# Nanobody variants against yeast DYN3

Target, the cytoplasmic dynein intermediate light chain DYN3 of Saccharomyces cerevisiae: MDNCNAWDKLLSQNESTINSTETATITAIIYSPSSKTLHQFINICFPEGSNSILDTTLINYATIGWTNDLKENYSVDVYTLIRNTDDALDLLKPFLQEHSSKVRWLILLDWTLNDQKLWLNELSYAFNKIKQLNDDNEFSVWCLNSGEILNLQRHTTVWQSVHIDFILQTLRSFCYFNDSSLFYICEDHTEEKREEAQRLKYQELLKHFCEDRDMKDHIEMVKRSEILIPKGCDSIGLIKTVDERFEPTEVKEQHFLARYMDFIPTIDKIREDRKTTSGIDLDKLYPLEVFKVNIQEELGKMFAKYRENSRI

Starting nanobody (VHH): QVQLQESGGGLVQPGGSLRLSCAASGFTFRSNNMYWVRQAPEKGLEWVSTISYSGGHNWYKESVKGRFTVSRDNAKNTLYLQMNSLKPEDAAQYYCATRSNYYEGDEFEYRGQGTQVTVSS

Co-folded model of the target and the binder:
């Protein structure tokens, strides 16, 4: 298979010649955990790209036009990248070194992939790597299939509101300290009018994000599956309204990563492949020795919280 | 079982004030975040305010910021909402609420019977 890079693909396109690159005003990069997640995001939030973005490679490119509600026309250069290797972002290095414009990053997470344990590490790596590759970035994190939150609690005995809230507070804190927006994508497929209205809302949100427009009208911090927090709209105090015992500043610290991974009930595929005996101390299973994380310690914090809730 | 009873509603003119109270029992009040929600006729439940279990952190719907103040007295198991500068659009049935350990699709599963706030000239 001949791996056509983004430059070769751009040069071969009939629709818009390389000689018209002066019409491109927005550069956006969608960084996805899988092809399925990527296609779902495009279908929901970015239907203009449905015909132009093909899912046959790790990297893809298209130029897509849109018109916003102010009747302004934009040309959007969209790159898509599937992260299935540690070095996936390096595939973008030649492009980013030759472009000095602002890049809008849409970093996708997906509630259905059972990889929530990995999210903080993946975000930390991605944000750090992107800042090394490019100086002028606008970040957003998009969590698809957030309706799975309800299914996790209905169909398992291990997922509780405390886990959902802990993930939310972690993501909010991470985005707050990294100047990133945080958006949950939740669809109700039971009613066509509501599904269409939800998609229009997300499509508008994407355009506002890409166009550097004010998104303060798109705040939702209450409904657990429908979280929408534009950059600059959160705070340490607001994050603590979910659970005051969570300390947002700890998310920046190296020792928090192991606490995060140990608290989340989903099984890390990497850790499953190492040693499979049940009852093993998590400190021995996880090779990072940044800090002491102990499931008994985390359970003690949970029990103290629940003891206060049920105290007579 | 969780029991919540709202009071303090009534009729006021635009610009007036009301203080709502919510008496809580059947759960450890001081360990639970509390919420005010409201429902106008033919509308769904609308979140108004959140207060953390210690009372140290609170948050308001944008349209009521600066006019409403949530507070709690954990010694009396009571939640309050001070509503100032009331507007016709604030007219609604007001409920206090708390959340369960499991999210079952209703963000405000435990709520009282409500108290009516009417704003008219």
């Amino acid at each position: 298979m001949d791996n056509c890079n983004a430059w070769d693909k751009l040069l071969s396109q009939n629709e818009s010649t390389i000689n018209s690159t002066e019409t491109a005003t927005i550069t956006a990069i969608i960084y996805s955990p899988s092809s399925k997640t990527l296609h779902q995001f495009i279908n929901i939030c970015f239907p203009e790209g449905s015909n132009s973005i093909l899912d046959t490679t790790l990297i893809n490119y298209a130029t897509i036009g849109w018109t916003n509600d102010l009747k302004e026309n934009y040309s959007v250069d969209v790159y898509t990248l599937i992260r299935n290797t540690d070095d996936a972002l390096d595939l973008l290095k030649p492009f980013l070194q030759e472009h000095s414009s602002k890049v809008r990053w849409l970093i996708l997470l997906d509630w259905t992939l059972n990889d929530q344990k990995l999210w903080l590490n993946e975000l930390s790596y991605a944000f750090n790597k992107i800042k090394q590759l490019n100086d002028d970035n606008e970040f957003s994190v998009w969590c698809l299939n957030s309706g799975e939150i309800l299914n996790l609690q209905r169909h398992t005995t291990v997922w509780q509101s405390v886990h959902i809230d802990f993930i939310l507070q972690t993501l909010r804190s991470f985005c707050y300290f990294n100047d990133s927006s945080l958006f949950y994508i939740c669809e109700d497929h039971t009613e066509e009018k509501r599904e269409e209205a939800q998609r229009l809302k997300y499509q508008e949100l994407l355009k506002h994000f890409c166009e550097d427009r004010d998104m303060k009208d798109h705040i939702e911090m209450v409904k657990r599956s429908e979280i929408l927090i534009p950059k600059g709209c959160d705070s340490i105090g607001l994050i603590k309204t979910v659970d005051e015992r969570f300390e947002p500043t700890e998310v920046k610290e190296q020792h928090f990563l192991a606490r995060y991974m140990d608290f989340i009930p989903t099984i890390d595929k990497i850790r499953e492949d190492r040693k499979t005996t049940s009852g093993i101390d998590l400190d021995k299973l996880y090779p990072l020795e940044v800090f002491k994380v102990n499931i008994q310690e985390e359970l003690g914090k949970m029990f103290a919280k629940y003891r206060e809730n049920s105290r007579i | 079982q969780v029991q919540l009873q709202e009071s303090g509603g009534g009729l006021v003119q635009p610009g007036g004030s009301l203080r709502l109270s919510c008496a809580a029992s059947g759960f450890t009040f001081r360990s639970n975040n509390m919420y005010w929600v409201r429902q106008a006729p033919e509308k769904g439940l609308e979140w108004v305010s959140t207060i953390s279990y210690s009372g140290g952190h609170n948050w308001y719907k944008e349209s009521v910021k600066g006019r409403f103040t949530v507070s709690r007295d954990n010694a009396k198991n009571t939640l309050y909402l001070q509503m100032n500068s009331l507007k016709p659009e604030d007219a609604a049935q007001y409920y206090c609420a708390t959340r369960s350990n499991y999210y079952e699709g209703d963000e405000f599963e435990y709520r009282g019977q409500g108290t009516q706030v009417t704003v008219s000239s």

The site combines helices and loops of DYN3. The binder's CDR2 lies against target Glu244 and a nonpolar patch of Met221, Val222 and Leu238. CDR1 meets the target backbone at Thr241 and Val242, while CDR3 reaches target Gln153, Ser161 and Arg224.

All structures and effects on binding are computed, so they are plausible estimates rather than measurements. Numbering is sequential along each chain. Each step mutates the parent, meaning the best binder so far.

## Step 1. E107S

Binder Glu107, in CDR3, rests against target Lys223 and Arg224 and hydrogen-bonds to the Arg224 backbone. Swapping in serine is expected to give a much weaker binder, and the parent is kept. No reliable binding arrangement emerges. Serine probably lacks the reach and negative charge that suit this basic loop.

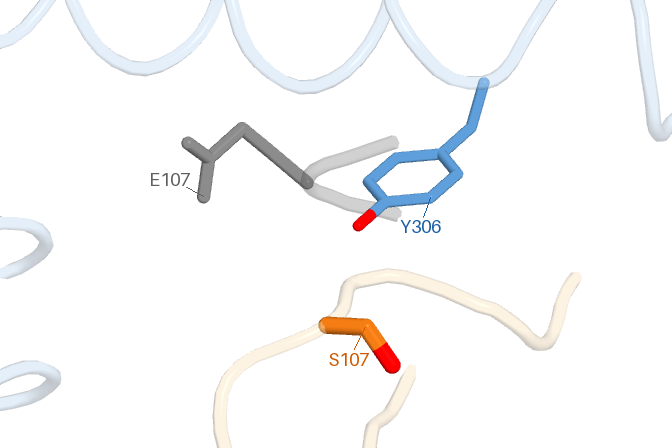
E107S with the parent overlaid on the new pose, showing the old side chain in gray, the new one in orange and target Tyr306 in blue. These views use one predicted model apiece and draw its polar contacts as dashes; only those that persist from model to model count as bonds in the text.

## Step 2. N32M

Binder Asn32, in CDR1, has no consistent contact with DYN3. In the model, N32M appears to leave the nanobody far worse at binding, and it is dropped. The variant cannot be placed with confidence. Contacts do not explain this, although Asn32 may support the shape of its loop.

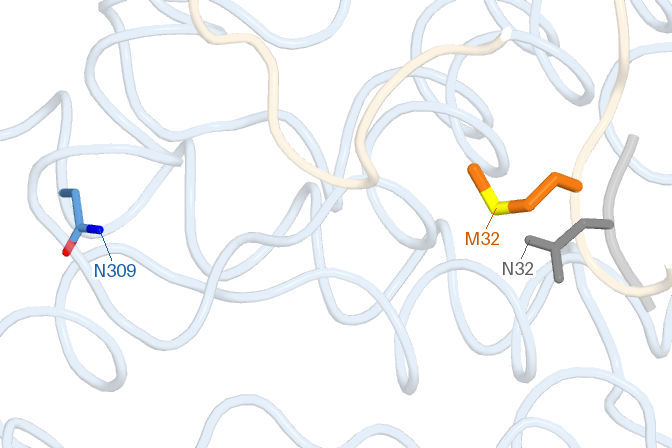
N32M, shown with target Asn309.

## Step 3. W59Y

Binder Trp59, in CDR2, covers target Met221, Val222 and Leu238. Introducing W59Y increases predicted affinity, and this variant becomes the parent. Tyr59 covers the same residues, while the pose shifts and binder Tyr102 leaves target Gln160. The smaller aromatic ring may fit the nonpolar patch more comfortably.

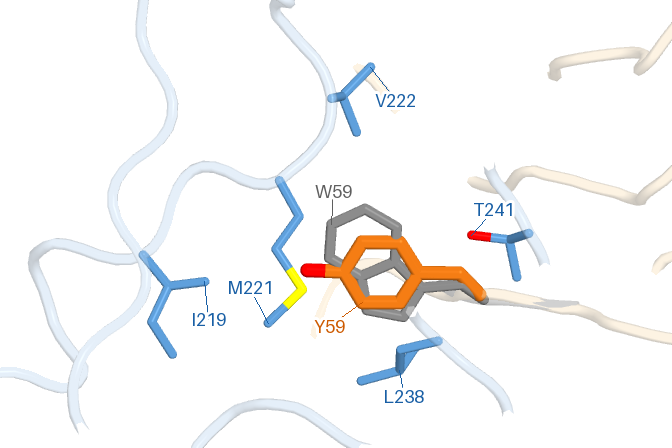
W59Y, shown with target Met221, Val222 and Leu238.

## Step 4. H57V

Binder His57, in CDR2, lies against target Gly237, Lys240, Thr241 and Glu244, and hydrogen-bonds to the last. Against the parent, H57V is predicted to make a much poorer binder and is set aside. The complex has no dependable pose, plausibly because valine replaces neither the flat ring nor its hydrogen bond.

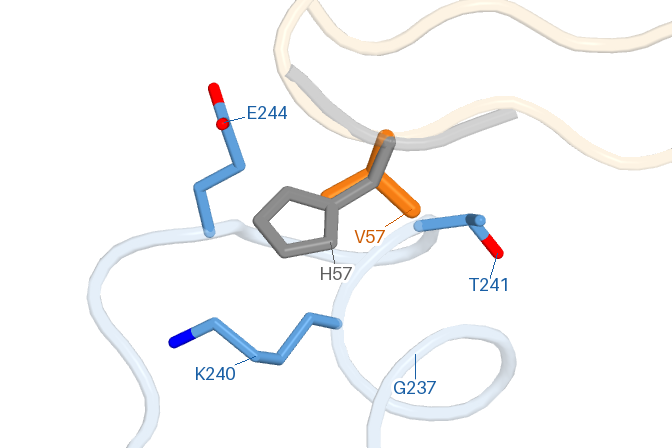
H57V with the parent overlaid, shown with target Gly237, Lys240, Thr241 and Glu244.

## Step 5. H57T

Threonine now replaces the same histidine, which spans target Gly237 to Glu244. This swap is expected to weaken binding greatly, so His57 stays. Placement is again uncertain. Threonine can hydrogen-bond but is short and branched like valine, suggesting that polarity cannot substitute for histidine's reach and shape.

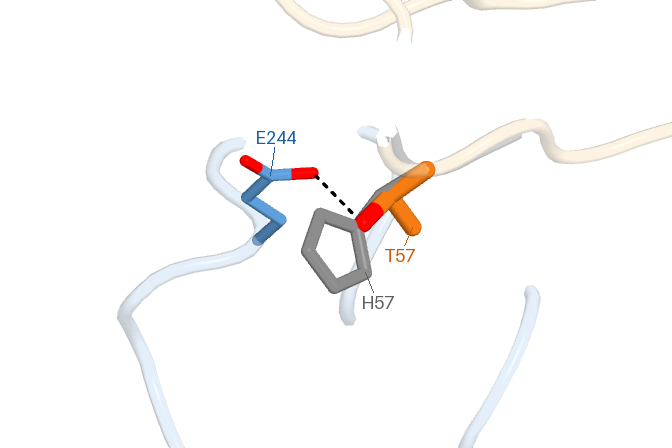
H57T with the parent overlaid, shown with target Glu244.

## Step 6. G56H

Binder Gly56, in CDR2, hydrogen-bonds through its backbone to target Glu244. In the model, G56H appears to bind about as well as the parent, which is retained.

His56 only grazes Glu244, and the pose shifts. Binder Tyr53 gains target Arg245, and binder Tyr102 gains target Gln160 and the Thr277 backbone. Meanwhile, binder His57 loses target Thr241, and binder Arg99 and Phe108 lose target Val222. These changes may roughly cancel.

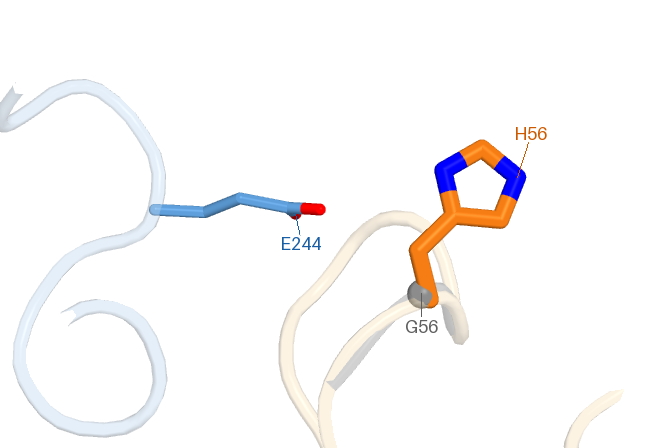
G56H with the parent overlaid, shown with target Glu244.

## Step 7. Y102R

Binder Tyr102, in CDR3, makes only glancing contact with target Gln153. Introducing Y102R raises computed affinity, and the mutation is carried forward. Arg102 hydrogen-bonds to the Gln153 backbone, and in the shifted pose binder Tyr53 meets target Arg245. Arginine's long, flexible side chain probably reaches a carbonyl that the rigid tyrosine cannot.

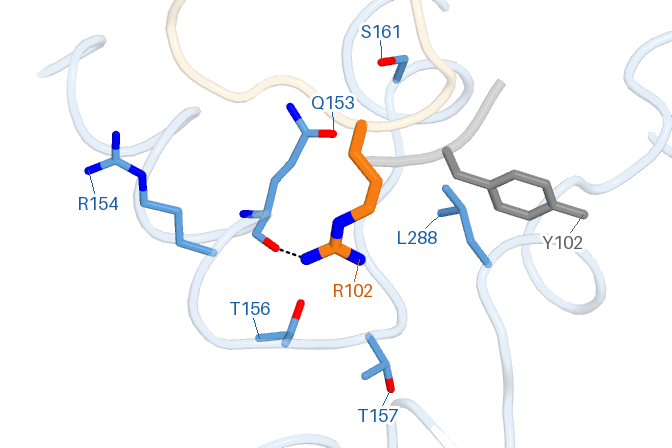
Y102R with the parent overlaid, shown with target residues including Gln153, Thr156 and Ser161.

## Step 8. E104T

Binder Glu104, in CDR3, brushes target Leu150 and Arg154. Against the parent, E104T is predicted to give a better binder, and it is adopted. Thr104 itself only skims Leu150. However, the backbone of binder Tyr103 gains a hydrogen bond to target Ser161, and binder Glu107 forms a salt bridge with target Arg224. The benefit may therefore be indirect, with the shorter side chain letting CDR3 settle.

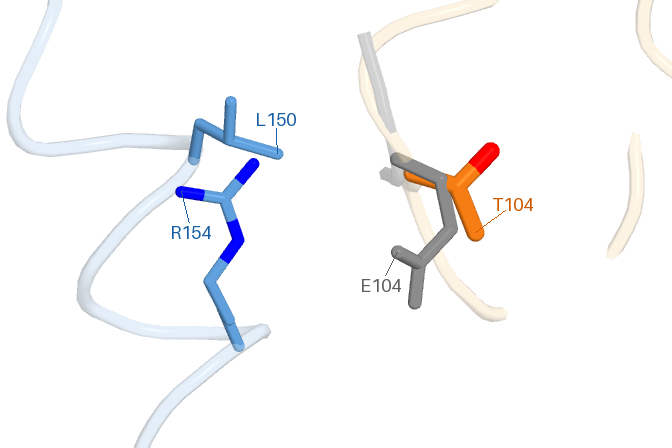
E104T, shown with target Leu150 and Arg154.

## Step 9. N33M+N101Y

Binder Asn33, in CDR1, hydrogen-bonds to the backbone of target Thr241 and Val242. Binder Asn101, in CDR3, bonds through its own backbone to target Ser161. Swapping in N33M+N101Y is expected to leave a far weaker binder, and neither mutation is kept.

Met33 touches the same residues without hydrogen bonds, and Tyr101 scarcely reaches target Gln160 and Ser161. As the pose moves, binder Tyr53 gains bonds to target Asp243 and Glu244, but binder His57 loses target Gly237 and Glu244. The lost hydrogen bonds are a likely cause, though neither mutation can be singled out.

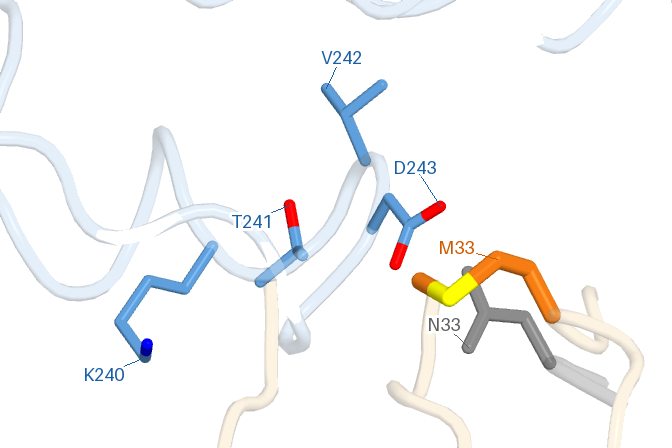
N33M, shown with target Lys240, Thr241, Val242 and Asp243.

## Step 10. S54R

Binder Ser54, in CDR2, hydrogen-bonds to target Glu244 through both backbone and hydroxyl. In the model, S54R appears slightly worse at binding, so the parent stands. Arg54 keeps the backbone bond and leans on Glu244 without forming a salt bridge, while binder Glu107 loses its packing against target Arg224. A well-placed hydroxyl seems worth a little more here than an opposite charge.

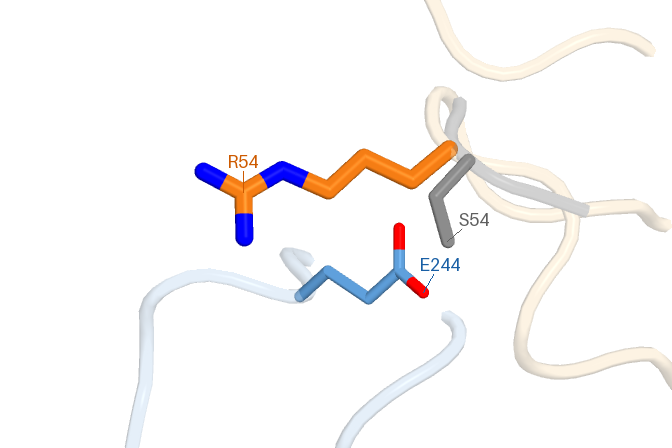
S54R, shown with target Glu244.

## Step 11. S100N

Binder Ser100, in CDR3, lightly contacts target Ser161. Introducing S100N leaves predicted affinity essentially unchanged, and it is not adopted. The Asn100 backbone bonds to Ser161, binder Asn101 engages target Gln160, and binder Tyr59 reaches target Thr241. Binder Tyr103 loses target Ile149, which may offset those gains.

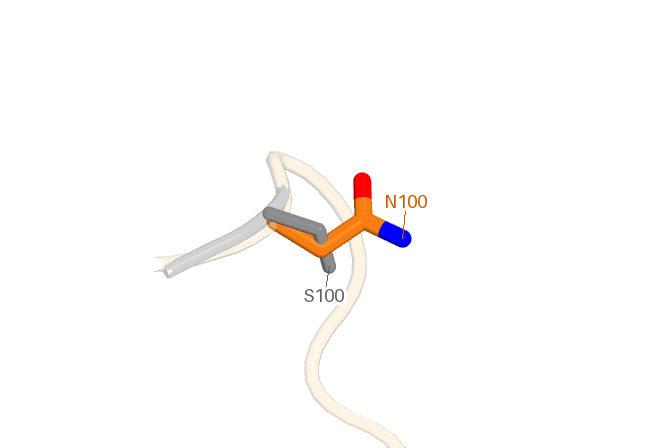
S100N, with no target residue near enough to draw.

## Step 12. N58T+S100G

Binder Asn58, in CDR2, grazes target Leu238 and Thr241, as binder Ser100 does target Ser161. Against the parent, N58T+S100G is predicted to make a slightly better binder, and both mutations are carried forward. Thr58 and Gly100 keep the same marginal contacts, so the gain is unexplained and cannot be assigned to either alone.

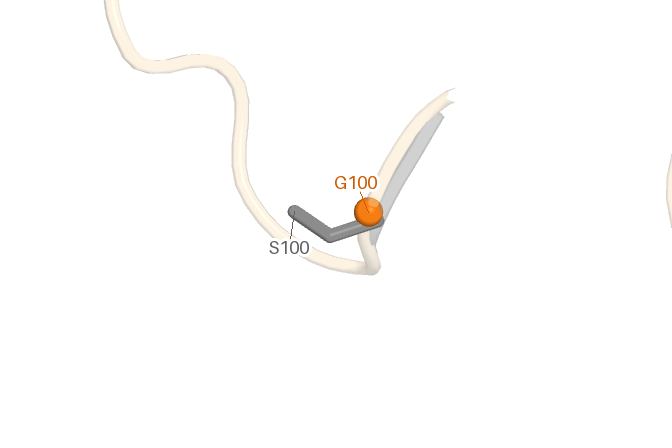
S100G, with no target residue close enough to show.

## Step 13. Y59K+T104V

Binder Tyr59 covers target Met221, Val222 and Leu238, while binder Thr104 skims target Leu150. Swapping in Y59K+T104V is expected to weaken binding sharply, and the parent is kept. No trustworthy pose results. Placing a charge on the nonpolar patch is a plausible cause, but T104V may also contribute.

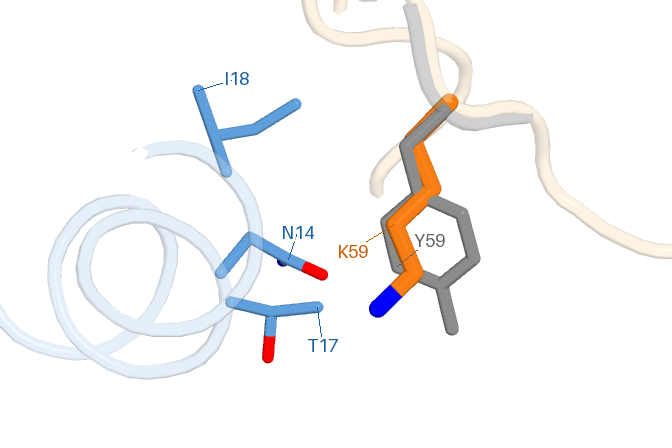
Y59K with the parent overlaid, shown with target Asn14, Thr17 and Ile18.

## Step 14. Y53E

Binder Tyr53, in CDR2, rests on target Glu244 and Arg245. In the model, Y53E appears to leave binding neither better nor worse, and tyrosine stays.

Glu53 forms a salt bridge with Arg245 and a backbone hydrogen bond to Glu244, but repulsion from target Asp243 and Glu244 may offset them. Elsewhere, binder Val2 and Phe27 gain target Ile312, and binder Ser31 bonds to target Asn309. Binder His57 loses its bond to Glu244, and binder Glu107 its packing against target Arg224.

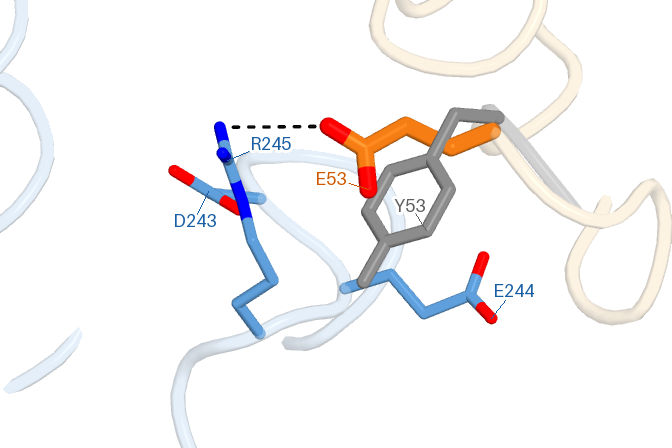
Y53E with the parent overlaid, shown with target Asp243, Glu244 and Arg245.

## The best design and what DYN3 favors

The best design, from step 12, carries N58T+W59Y+S100G+Y102R+E104T. It is predicted to bind far better than the start, with a confidently modelled interface.

Final sequence: QVQLQESGGGLVQPGGSLRLSCAASGFTFRSNNMYWVRQAPEKGLEWVSTISYSGGHTYYKESVKGRFTVSRDNAKNTLYLQMNSLKPEDAAQYYCATRGNRYTGDEFEYRGQGTQVTVSS

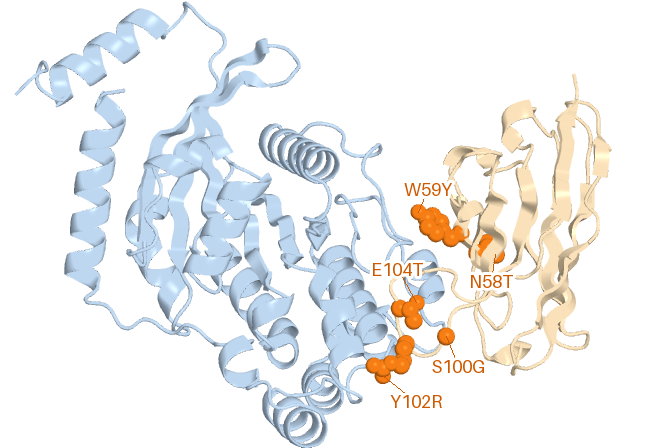
The final complex, with DYN3 in pale blue, the binder in pale orange and side chains that differ from the start as orange spheres.

In the binder's CDR2, the predictions favor an aromatic residue at 59, tyrosine over tryptophan, on target Met221, Val222 and Leu238. They also favor hydrogen bonds to target Glu244 from binder His57, Ser52 and Ser54. In CDR3, they favor Arg102 reaching the backbone of target Gln153 and Thr156, Glu107 paired with target Arg224, and threonine over glutamate at 104. Binder Tyr103 adds nonpolar contact with target Ile149 and Leu150.

Binder positions 53, 56 and 100 tolerate the substitutions tried. The predictions argue against short side chains at 57 and 107, methionine at 32, and the pairs N33M+N101Y and Y59K+T104V.